User: The target is the quinol monooxygenase YgiN from Cytophagales, possibly just one domain of it, and the binder is an antibody Fv. Where do they meet?

Target sequence: MALSTEQAFSQPKPQLVRMAQIVVDPAQLEAYNAALKEEIDASIRLEPGVLTLYAMSEKDNPTHITILEIYADSAAYKAHIQTPHFLKYKTGTKDMVTSLKLVETVPLIPGMKIKE

Starting Fv: VH: QVQLVQSGAEVKKPGASVKVSCKASGYDSDEAVISWVRQAPGQGIEWMGWIIPYSGATNYAQKVQGRVTMTTDRSTSTAYMDLRSLRSDDTAVYYCARSQYFEAFGIVYFSGLQVWGQGTTVTVSS VL: DVVMTQSPLSLPVTLGQPASISCRSSQSLLDIFGFNNLNWFQQRPGQSPRRLIYKASSRLSGVPDRFSGSGSGTDFTLKISRVEAEDVGFYYCMQDLQQPLTFGGGTKVEIK

Computed backbone of the complex, before any changes:
């Protein structure tokens, strides 16, 4: 066998891919979207390890938001959640979010990129 | 939307224990914290502590430290508050309340108590 | 612990007239991001508390716009612009800046 069992579990560039499914208080939706935009803009600009934070809402249900999150690795994620812009977003929106579900995922096609 | 349904009223003697349940129904959030508070007759609201169902981590208010145990059963989406060595001044309505939480730098932050149970009256009398 | 002091303890009001409830904290509730970590709750007779206001001035969904919160640091106010019969009950402030969470002593609003 060309690869050891240890190498089969240690793939190069193991990205952390997850989804956040968020429900927002309707009265706070505009403020939430503004806070989310500020956080995402800062994250993409300042953190090389944040590869994407793609936020979308359901077409006919704008309080239901999904964020596709891709981090270079788990260390990048841990650094992200300790940034001032992430903390400001979480503390500012903690009362606007009525539900949060974090969905861990396995990429079906390793190395897949969002085309520019 | 989450609803919290609590167990029924209890009458206890001094020195006994009471265990109040709080069952969540509807959509369950991955980042939830359950707080317990109580309200004695004609008095304000006193926070007793919280539990994070996912991890089982707890924090108890100093006034009830040593007499309270908070637990969860994730398979039934139920939180429990067990108060031992009851005294007459433990007579109160006990509420569970659910919030979102996050943790940073070893500190648990959570939203103000967003969803409340209907309350459980506990009467401690001889 | 952060001590929350409310005044008045009892507030008889005339229907259609404004009401004002004060809450003072023993330390600033302003965090490093500039948010005031102060909440207002309403408890109608025989009911669980219901959150009305968070971050001193932000109304939750379903809360009528006659309720408004103001203040910063240590001094906060809940106002009801025109009191209605369903506004009878107890009102509590609560700080969520730090643990333990602490509540004011409450203000009873009643129609005179």
């Amino acid at each position: 066998m060309a690869l050891s069992t240890e190498q089969a579990f240690s793939q190069p560039k193991p990205q952390l891919v997850r989804m956040a499914q968020i429900v927002v208080d309707p009265a706070q939706l505009e403020a939430y979207n503004a806070a989310l935009k500020e956080e995402i803009d800062a994250s993409i600009r300042l953190e090389p390890g944040v590869l994407t934070l793609y936020a979308m809402s359901e077409k006919d249900n704008p309080t239901h938001i999904t964020i596709l999150e891709i981090y270079a690795d788990s260390a990048a994620y841990k650094a992200h959640i300790q940034t001032p812009h992430f903390l400001k977003y979480k503390t500012g929106t903690k009362d606007m979010v009525t539900s949060l579900k974090l969905v861990e995922t396995v990429p079906l096609i390793p190395g897949m990129k969002i085309k520019e | 939307q989450v609803q919290l349904v609590q167990s029924g009223a209890e009458v206890k003697k001094p020195g006994a224990s009471v265990k109040v349940s709080c069952k969540a129904s509807g959509y369950d959030s991955d980042e939830a914290v359950i707080s317990w508070v109580r309200q004695a007759p004609g008095q304000g609201i006193e926070w007793m502590g919280w539990i994070i169902p996912y991890s089982g981590a707890t924090n108890y208010a100093q006034k009830v430290q040593g007499r309270v145990t908070m637990t969860t059963d994730r398979s039934t989406s139920t939180a429990y508050m067990d108060l031992r060595s009851l005294r007459s001044d433990d007579t109160a309505v006990y509420y569970c309340a659910r919030s979102q939480y996050f943790e940073a730098f070893g500190i648990v932050y959570f939203s103000g108590l967003q969803v409340w149970g209907q309350g459980t009256t506990v009467t401690v009398s001889s | 612990d952060v001590v929350m002091t409310q005044s008045p303890l009892s507030l008889p009001v005339t229907l259609g007239q404004p009401a004002s409830i004060s809450c003072r904290s023993s330390q600033s509730l302003l965090d490093i991001f500039g948010f005031n970590n102060l909440n207002w709750f309403q408890q109608r007779p025989g009911q669980s508390p219901r959150r009305l206001i968070y971050k001193a001035s932000s109304r939750l969904s379903g809360v009528p716009d006659r309720f408004s919160g103001s203040g910063s640091g240590t001094d906060f106010t809940l106002k009801i612009s025109r009191v209605e019969a369903e506004d009878v009950g107890f009102y509590y402030c609560m700080q969520d800046l730090q643990q333990p969470l602490t509540f004011g002593g409450g203000t009873k609003v009643e129609i005179k």

Reply: The site spans the target's helical stretch from Ile81 to Met96, the strand from Thr98 to Leu102, and a patch from Asp25 to Gln28. Numbering is sequential along each chain. Every structure and binding effect described here is computed, not measured.

User: What does histidine in place of light-chain Asn37 do?

Reply: Predicted affinity falls sharply. Asn37 only grazes target Lys94, and the mutant cannot be placed reliably, so contacts offer no explanation.

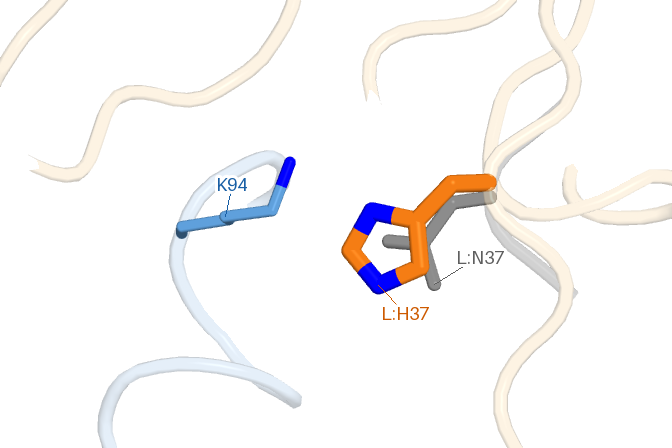
Light-chain Asn37 to histidine near target Lys94, overlaid on the earlier pose, with the old side chain gray, the new orange and the target blue. Dashes in these pictures mark polar contacts in a single prediction; only those that persist from model to model count as bonds in the text.

User: And leucine in place of heavy-chain Phe102?

Reply: It is expected to hurt. The ring lies against target Lys90, Thr91 and Lys94, while leucine reaches only Lys90. A broad aromatic face probably covers the lysines' hydrocarbon stems better.

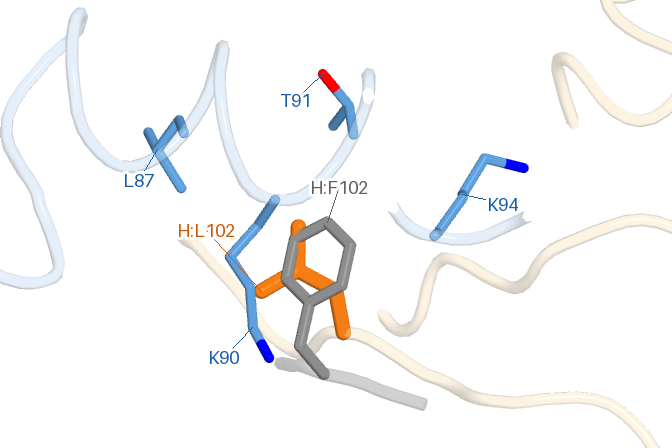
Heavy-chain Phe102 to leucine, with target Leu87, Lys90, Thr91 and Lys94.

User: Alanine in place of heavy-chain Ser111?

Reply: Computed binding goes up, making this mutant the incumbent, the design to beat. Both residues rest against target Lys94 and Asp95, so shedding a hydroxyl with no steady partner there may be the benefit. Heavy-chain Ser29 and Gln100 also gain packing against the target.

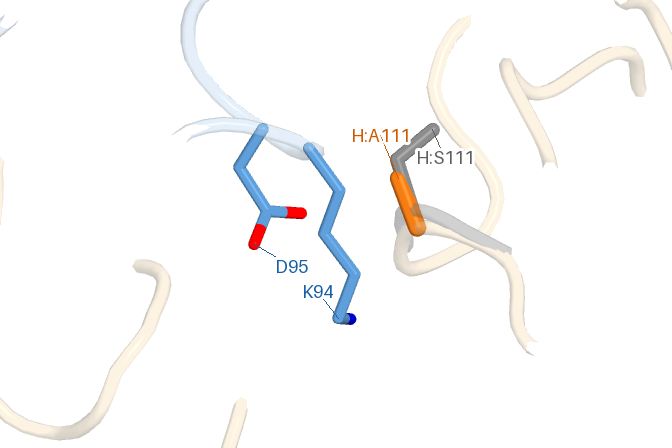
Heavy-chain Ser111 to alanine, with target Lys94 and Asp95.

User: Methionine in place of heavy-chain Gln100?

Reply: This is expected to be a stronger binder and becomes the incumbent. Glutamine touches target Val97 and hydrogen-bonds to the Thr98 backbone. Methionine gives up that bond but lies along Val97, Thr98, Ser99 and Leu100, suggesting that this stretch rewards a flexible, nonpolar chain.

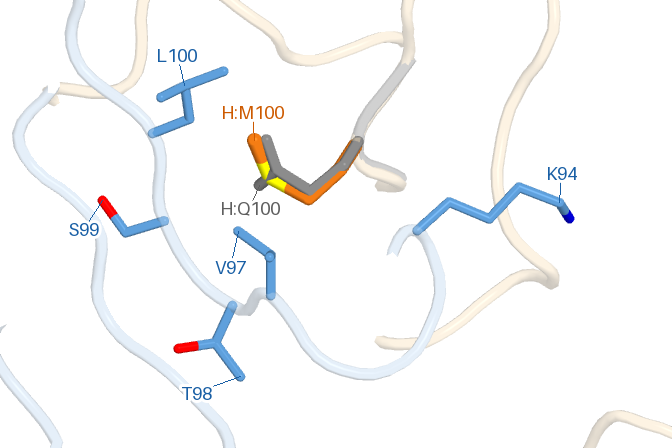
Heavy-chain Gln100 to methionine, with target Lys94 and Val97 through Leu100.

User: Threonine in place of heavy-chain Asp28?

Reply: Predicted affinity is about the same, so Asp28 stays. Neither residue makes lasting contact with the target.

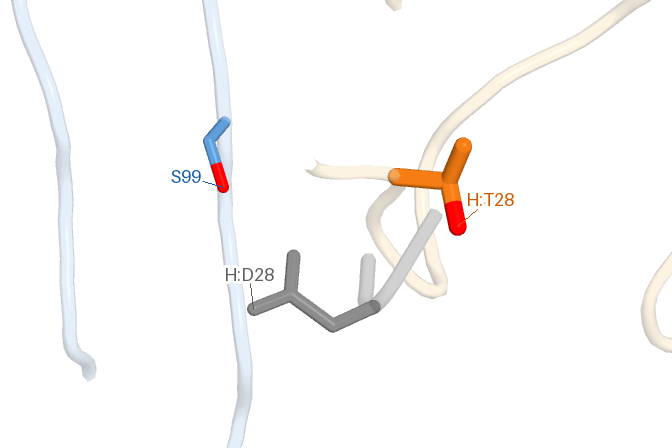
Heavy-chain Asp28 to threonine, with target Ser99.

User: What about glutamine in place of heavy-chain Met100, tyrosine for Phe105 and serine for Ala111, plus alanine for light-chain Leu60?

Reply: Predicted affinity is far lower. Glutamine only skims the strand that methionine covers. Tyr105 adds a hydrogen bond to the target Gln82 backbone, Ser111 keeps alanine's contacts, and Ala60 loses faint ones. Undoing both earlier gains probably contributes, though no substitution is isolated.

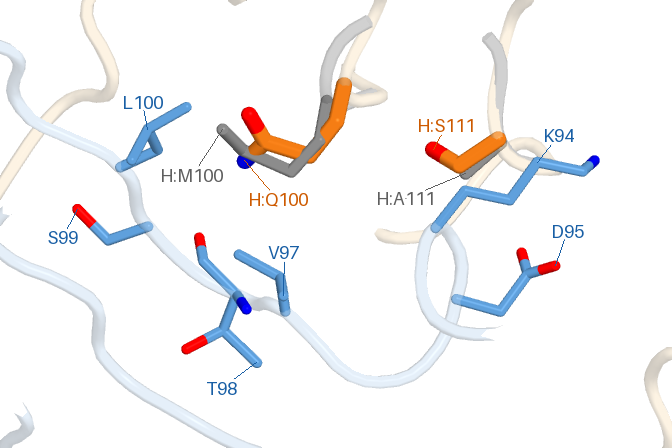
Heavy-chain Met100 to glutamine and Ala111 to serine, with target Lys94, Asp95 and Val97 through Leu100.

User: How does leucine in place of heavy-chain Phe102 fare in the current incumbent?

Reply: It is expected to hurt badly. Leucine touches target Leu87 and Lys90 but again abandons Thr91 and Lys94, and heavy-chain Met100 loses part of its strand contact. New contacts from heavy-chain Asp30 and Glu31 evidently fail to compensate.

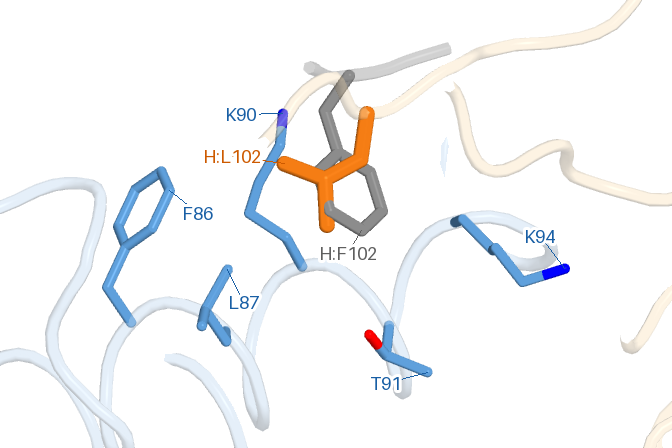
Heavy-chain Phe102 to leucine, with target Phe86, Leu87, Lys90, Thr91 and Lys94.

User: Glutamine in place of heavy-chain Ser29?

Reply: Computed binding hardly moves, and the incumbent stands. Serine's hydrogen bond to the target Leu100 backbone disappears without replacement, so it seems dispensable.

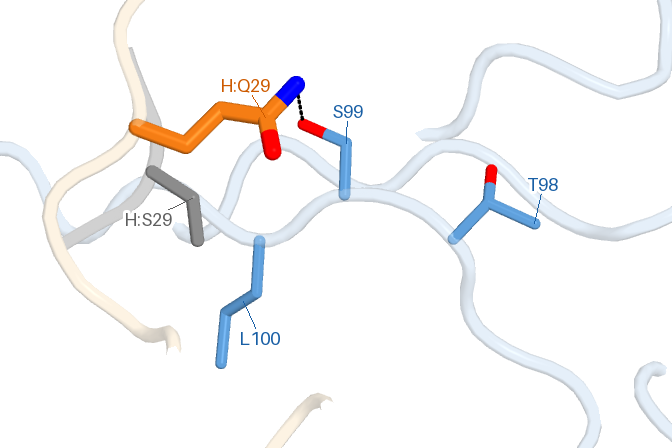
Heavy-chain Ser29 to glutamine, with target Thr98, Ser99 and Leu100.

User: Isoleucine in place of heavy-chain Phe110, together with histidine for light-chain Asn37?

Reply: Predicted affinity rises, and both substitutions enter the incumbent. Ile110 retains the main-chain hydrogen bond to target Lys94, His37 brushes Thr91 and Lys94, and light-chain Lys55 is no longer close to the like-charged Lys94. Since histidine fared badly on its own earlier, a smaller residue 110 may make room for it, but the contacts do not establish that.

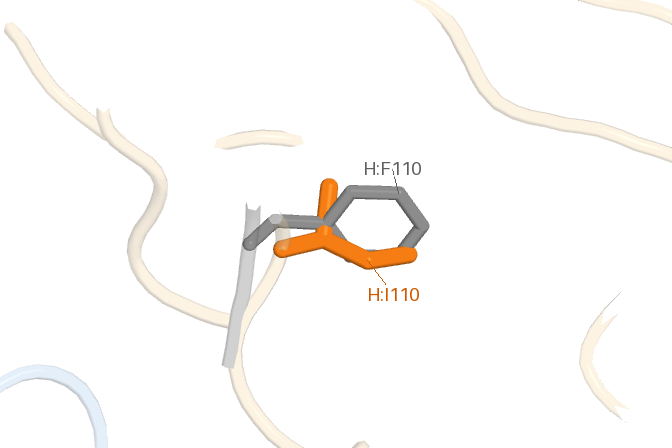
Heavy-chain Phe110 to isoleucine, with no target residue near enough to draw.

User: Leucine in place of heavy-chain Val33, with light-chain lysine for Ile32, asparagine for Asp96 and tyrosine for Gln99?

Reply: The combination is expected to help and is carried forward. Of these positions, only 96 contacts the target. Aspartate forms a salt bridge with target Lys94 but sits near the negative Asp95; neutral asparagine loses both attraction and repulsion. That trade may be favorable, though the credit cannot be divided. Heavy-chain Ile110 also loses its bond to Lys94.

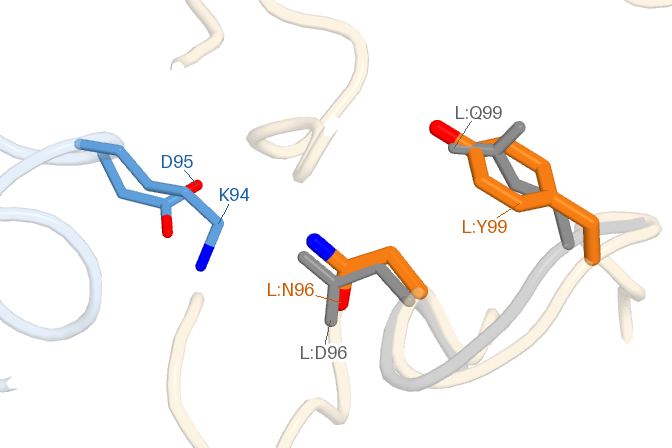
Light-chain Asp96 to asparagine and Gln99 to tyrosine, with target Lys94 and Asp95.

User: Asparagine in place of heavy-chain Ala111?

Reply: Computed binding goes down steeply, so alanine stays. Asparagine keeps the packing and adds a hydrogen bond to the target Lys94 backbone, but light-chain Arg51 stops packing against Asp95. Taken with the serine result, this suggests a tight spot suited to a small, nonpolar group.

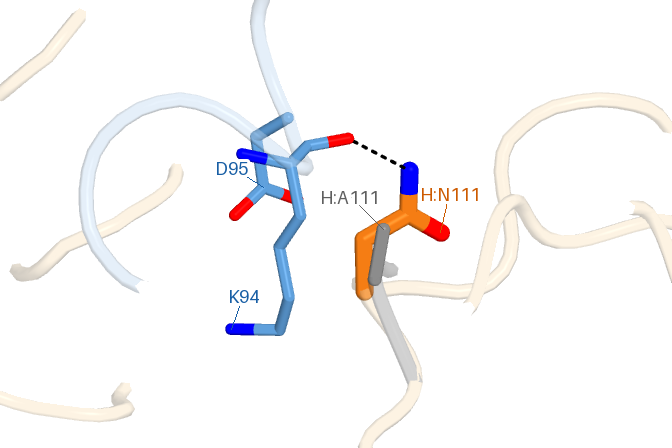
Heavy-chain Ala111 to asparagine, with target Lys94 and Asp95.

User: Histidine in place of heavy-chain Tyr27, asparagine for Ser29 and aspartate for Gly112, plus threonine for light-chain Ser61?

Reply: This mutant is expected to be a weaker binder. His27 loses tyrosine's contact with target Lys101, and Asn29 loses serine's bond to Leu100, while Thr61 keeps its hydrogen bonds and adds contact with Pro26. Asp112 brings negative charge beside target Asp95, whose salt bridge with light-chain Arg51 disappears. Repulsion is a plausible cause, though not an isolated one.

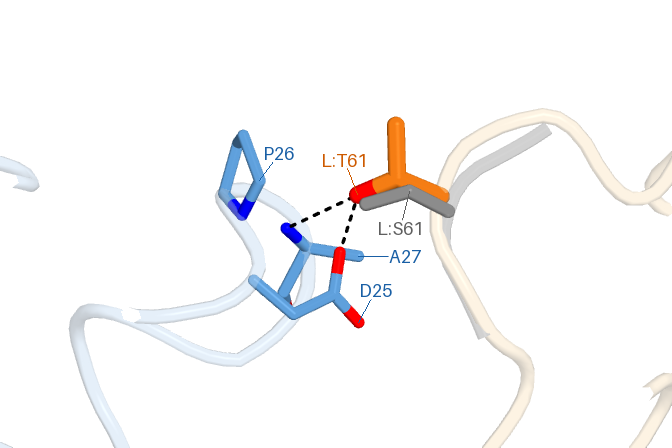
Light-chain Ser61 to threonine, with target Asp25, Pro26 and Ala27.

User: Arginine in place of heavy-chain Ser29 and leucine for Phe102, with light-chain phenylalanine for Tyr54 and threonine for Ser61?

Reply: Predicted affinity is essentially unchanged, and none is kept. Arg29 only grazes the strand, and Leu102 again touches just target Lys90. Phe54 trades a hydrogen bond to target Gln28 for contact with Met96, and Thr61 reaches Pro26. The added packing may offset leucine's usual cost.

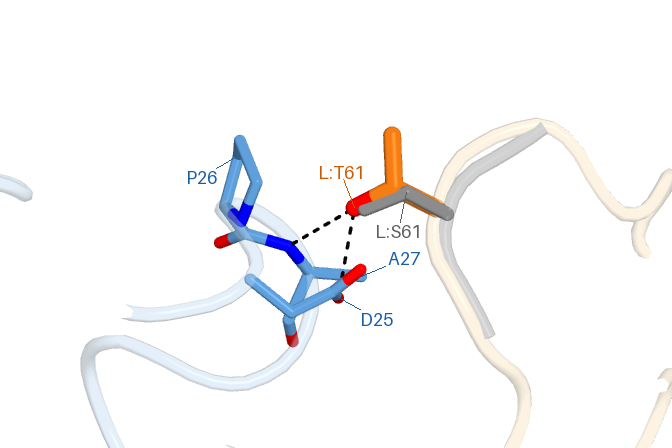
Light-chain Ser61 to threonine, with target Asp25, Pro26 and Ala27.

User: Phenylalanine in place of heavy-chain Tyr27, leucine for Arg98 and phenylalanine for Ala104, plus valine for light-chain His37?

Reply: Computed binding stays about level, leaving the incumbent in place. Phe104 spreads over target Ile81, Gln82, Thr83, Phe86 and Leu87, a surface alanine hardly reaches, and heavy-chain Asp28 gains a salt bridge with Lys101. However, the other substituted positions lose their contacts, including Arg98's bond to the target Thr98 backbone. Gains and losses may cancel.

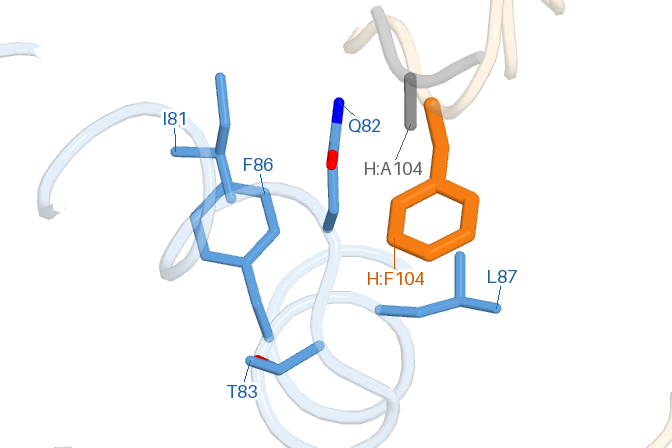
Heavy-chain Ala104 to phenylalanine, with target Ile81, Gln82, Thr83, Phe86 and Leu87.

User: Asparagine in place of heavy-chain Glu31, arginine for Phe102 and lysine for Gly112, plus phenylalanine for light-chain Tyr54?

Reply: This is expected to be a much weaker binder, and no dependable pose emerges. The original residues touch the target's strand, helix and Gln28 patch. Arginine would put positive charge where the ring meets target Lys90 and Lys94, but without new contacts to inspect, that explanation is conjecture.

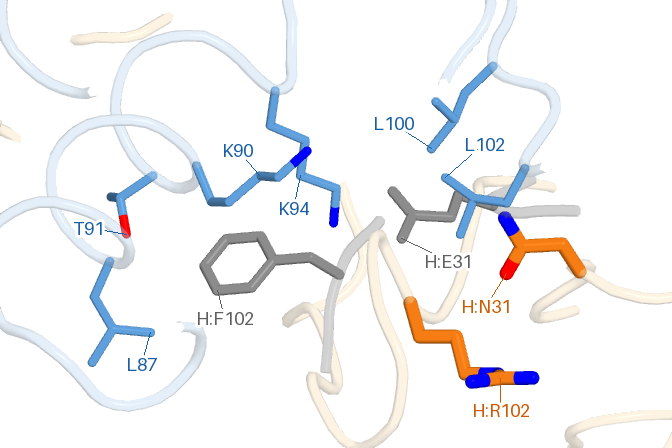
Heavy-chain Phe102 to arginine and Glu31 to asparagine, with target Leu87, Lys90, Thr91, Lys94, Leu100 and Leu102.

User: Leucine in place of heavy-chain Met100, glycine for Phe105 and serine for Ala111, plus arginine for light-chain Leu30?

Reply: Predicted affinity falls. At position 100, leucine reaches target Val97 and Thr98 but misses Ser99 and Leu100. Glycine forfeits the ring's packing against target Gln82 and Leu87, Ser111 restores the hydroxyl, and position 30 stays clear of the target. Lost nonpolar contact probably contributes.

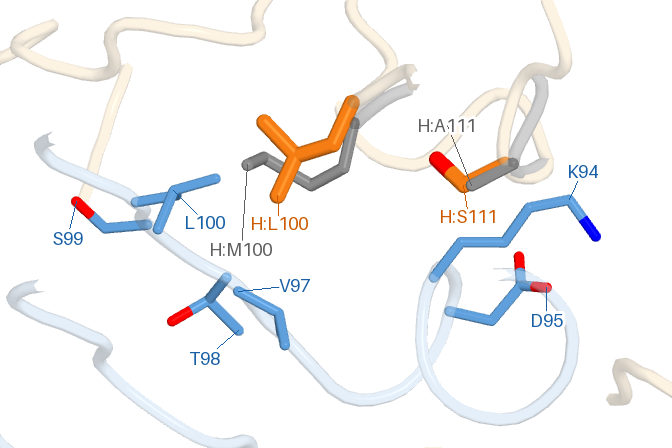
Heavy-chain Met100 to leucine and Ala111 to serine, with target Lys94, Asp95 and Val97 through Leu100.

User: Which design is best overall, and what does this target want?

Reply: The incumbent with heavy-chain Leu33, Met100, Ile110 and Ala111 and light-chain Lys32, His37, Asn96 and Tyr99. Its predicted affinity is far higher than the starting Fv's, and its interface is modelled with confidence.

Final Fv: VH: QVQLVQSGAEVKKPGASVKVSCKASGYDSDEALISWVRQAPGQGIEWMGWIIPYSGATNYAQKVQGRVTMTTDRSTSTAYMDLRSLRSDDTAVYYCARSMYFEAFGIVYIAGLQVWGQGTTVTVSS VL: DVVMTQSPLSLPVTLGQPASISCRSSQSLLDKFGFNHLNWFQQRPGQSPRRLIYKASSRLSGVPDRFSGSGSGTDFTLKISRVEAEDVGFYYCMQNLQYPLTFGGGTKVEIK

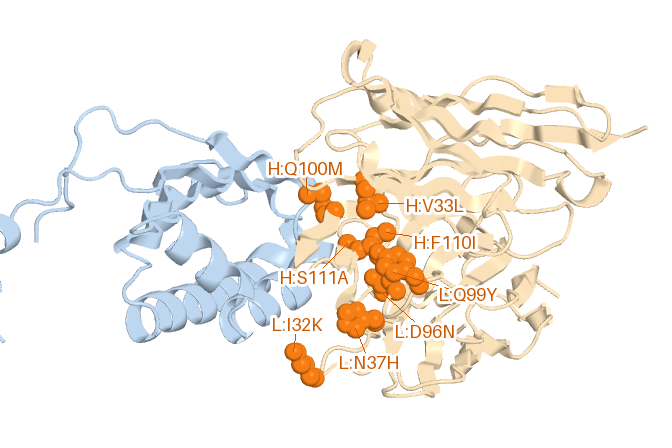
The final complex, with the target pale blue, the binder pale orange and side chains that differ from the start as orange spheres.

The predictions favor nonpolar coverage at three heavy-chain positions: an aromatic ring at 102 over target Lys90, Thr91 and Lys94, methionine at 100 along the strand, and a small alanine at 111 against Lys94 and Asp95.

Heavy-chain Phe105 and light-chain Phe33 and Phe35 cover more of the helix, light-chain Arg51 pairs with target Asp95, and light-chain Tyr54, Arg59 and Ser61 hydrogen-bond to the Asp25 to Gln28 patch. These contacts persist from the start, though their individual worth is untested. Heavy-chain positions 28 and 29 appear tolerant.

The predictions argue against shrinking heavy-chain Phe102, putting polar residues at heavy-chain 100 or 111, and adding light-chain His37 alone to the starting Fv. More tentatively, they disfavor negative charge beside target Asp95 and positive charge beside its lysines. At this site, an extra hydrogen bond does not guarantee higher predicted affinity.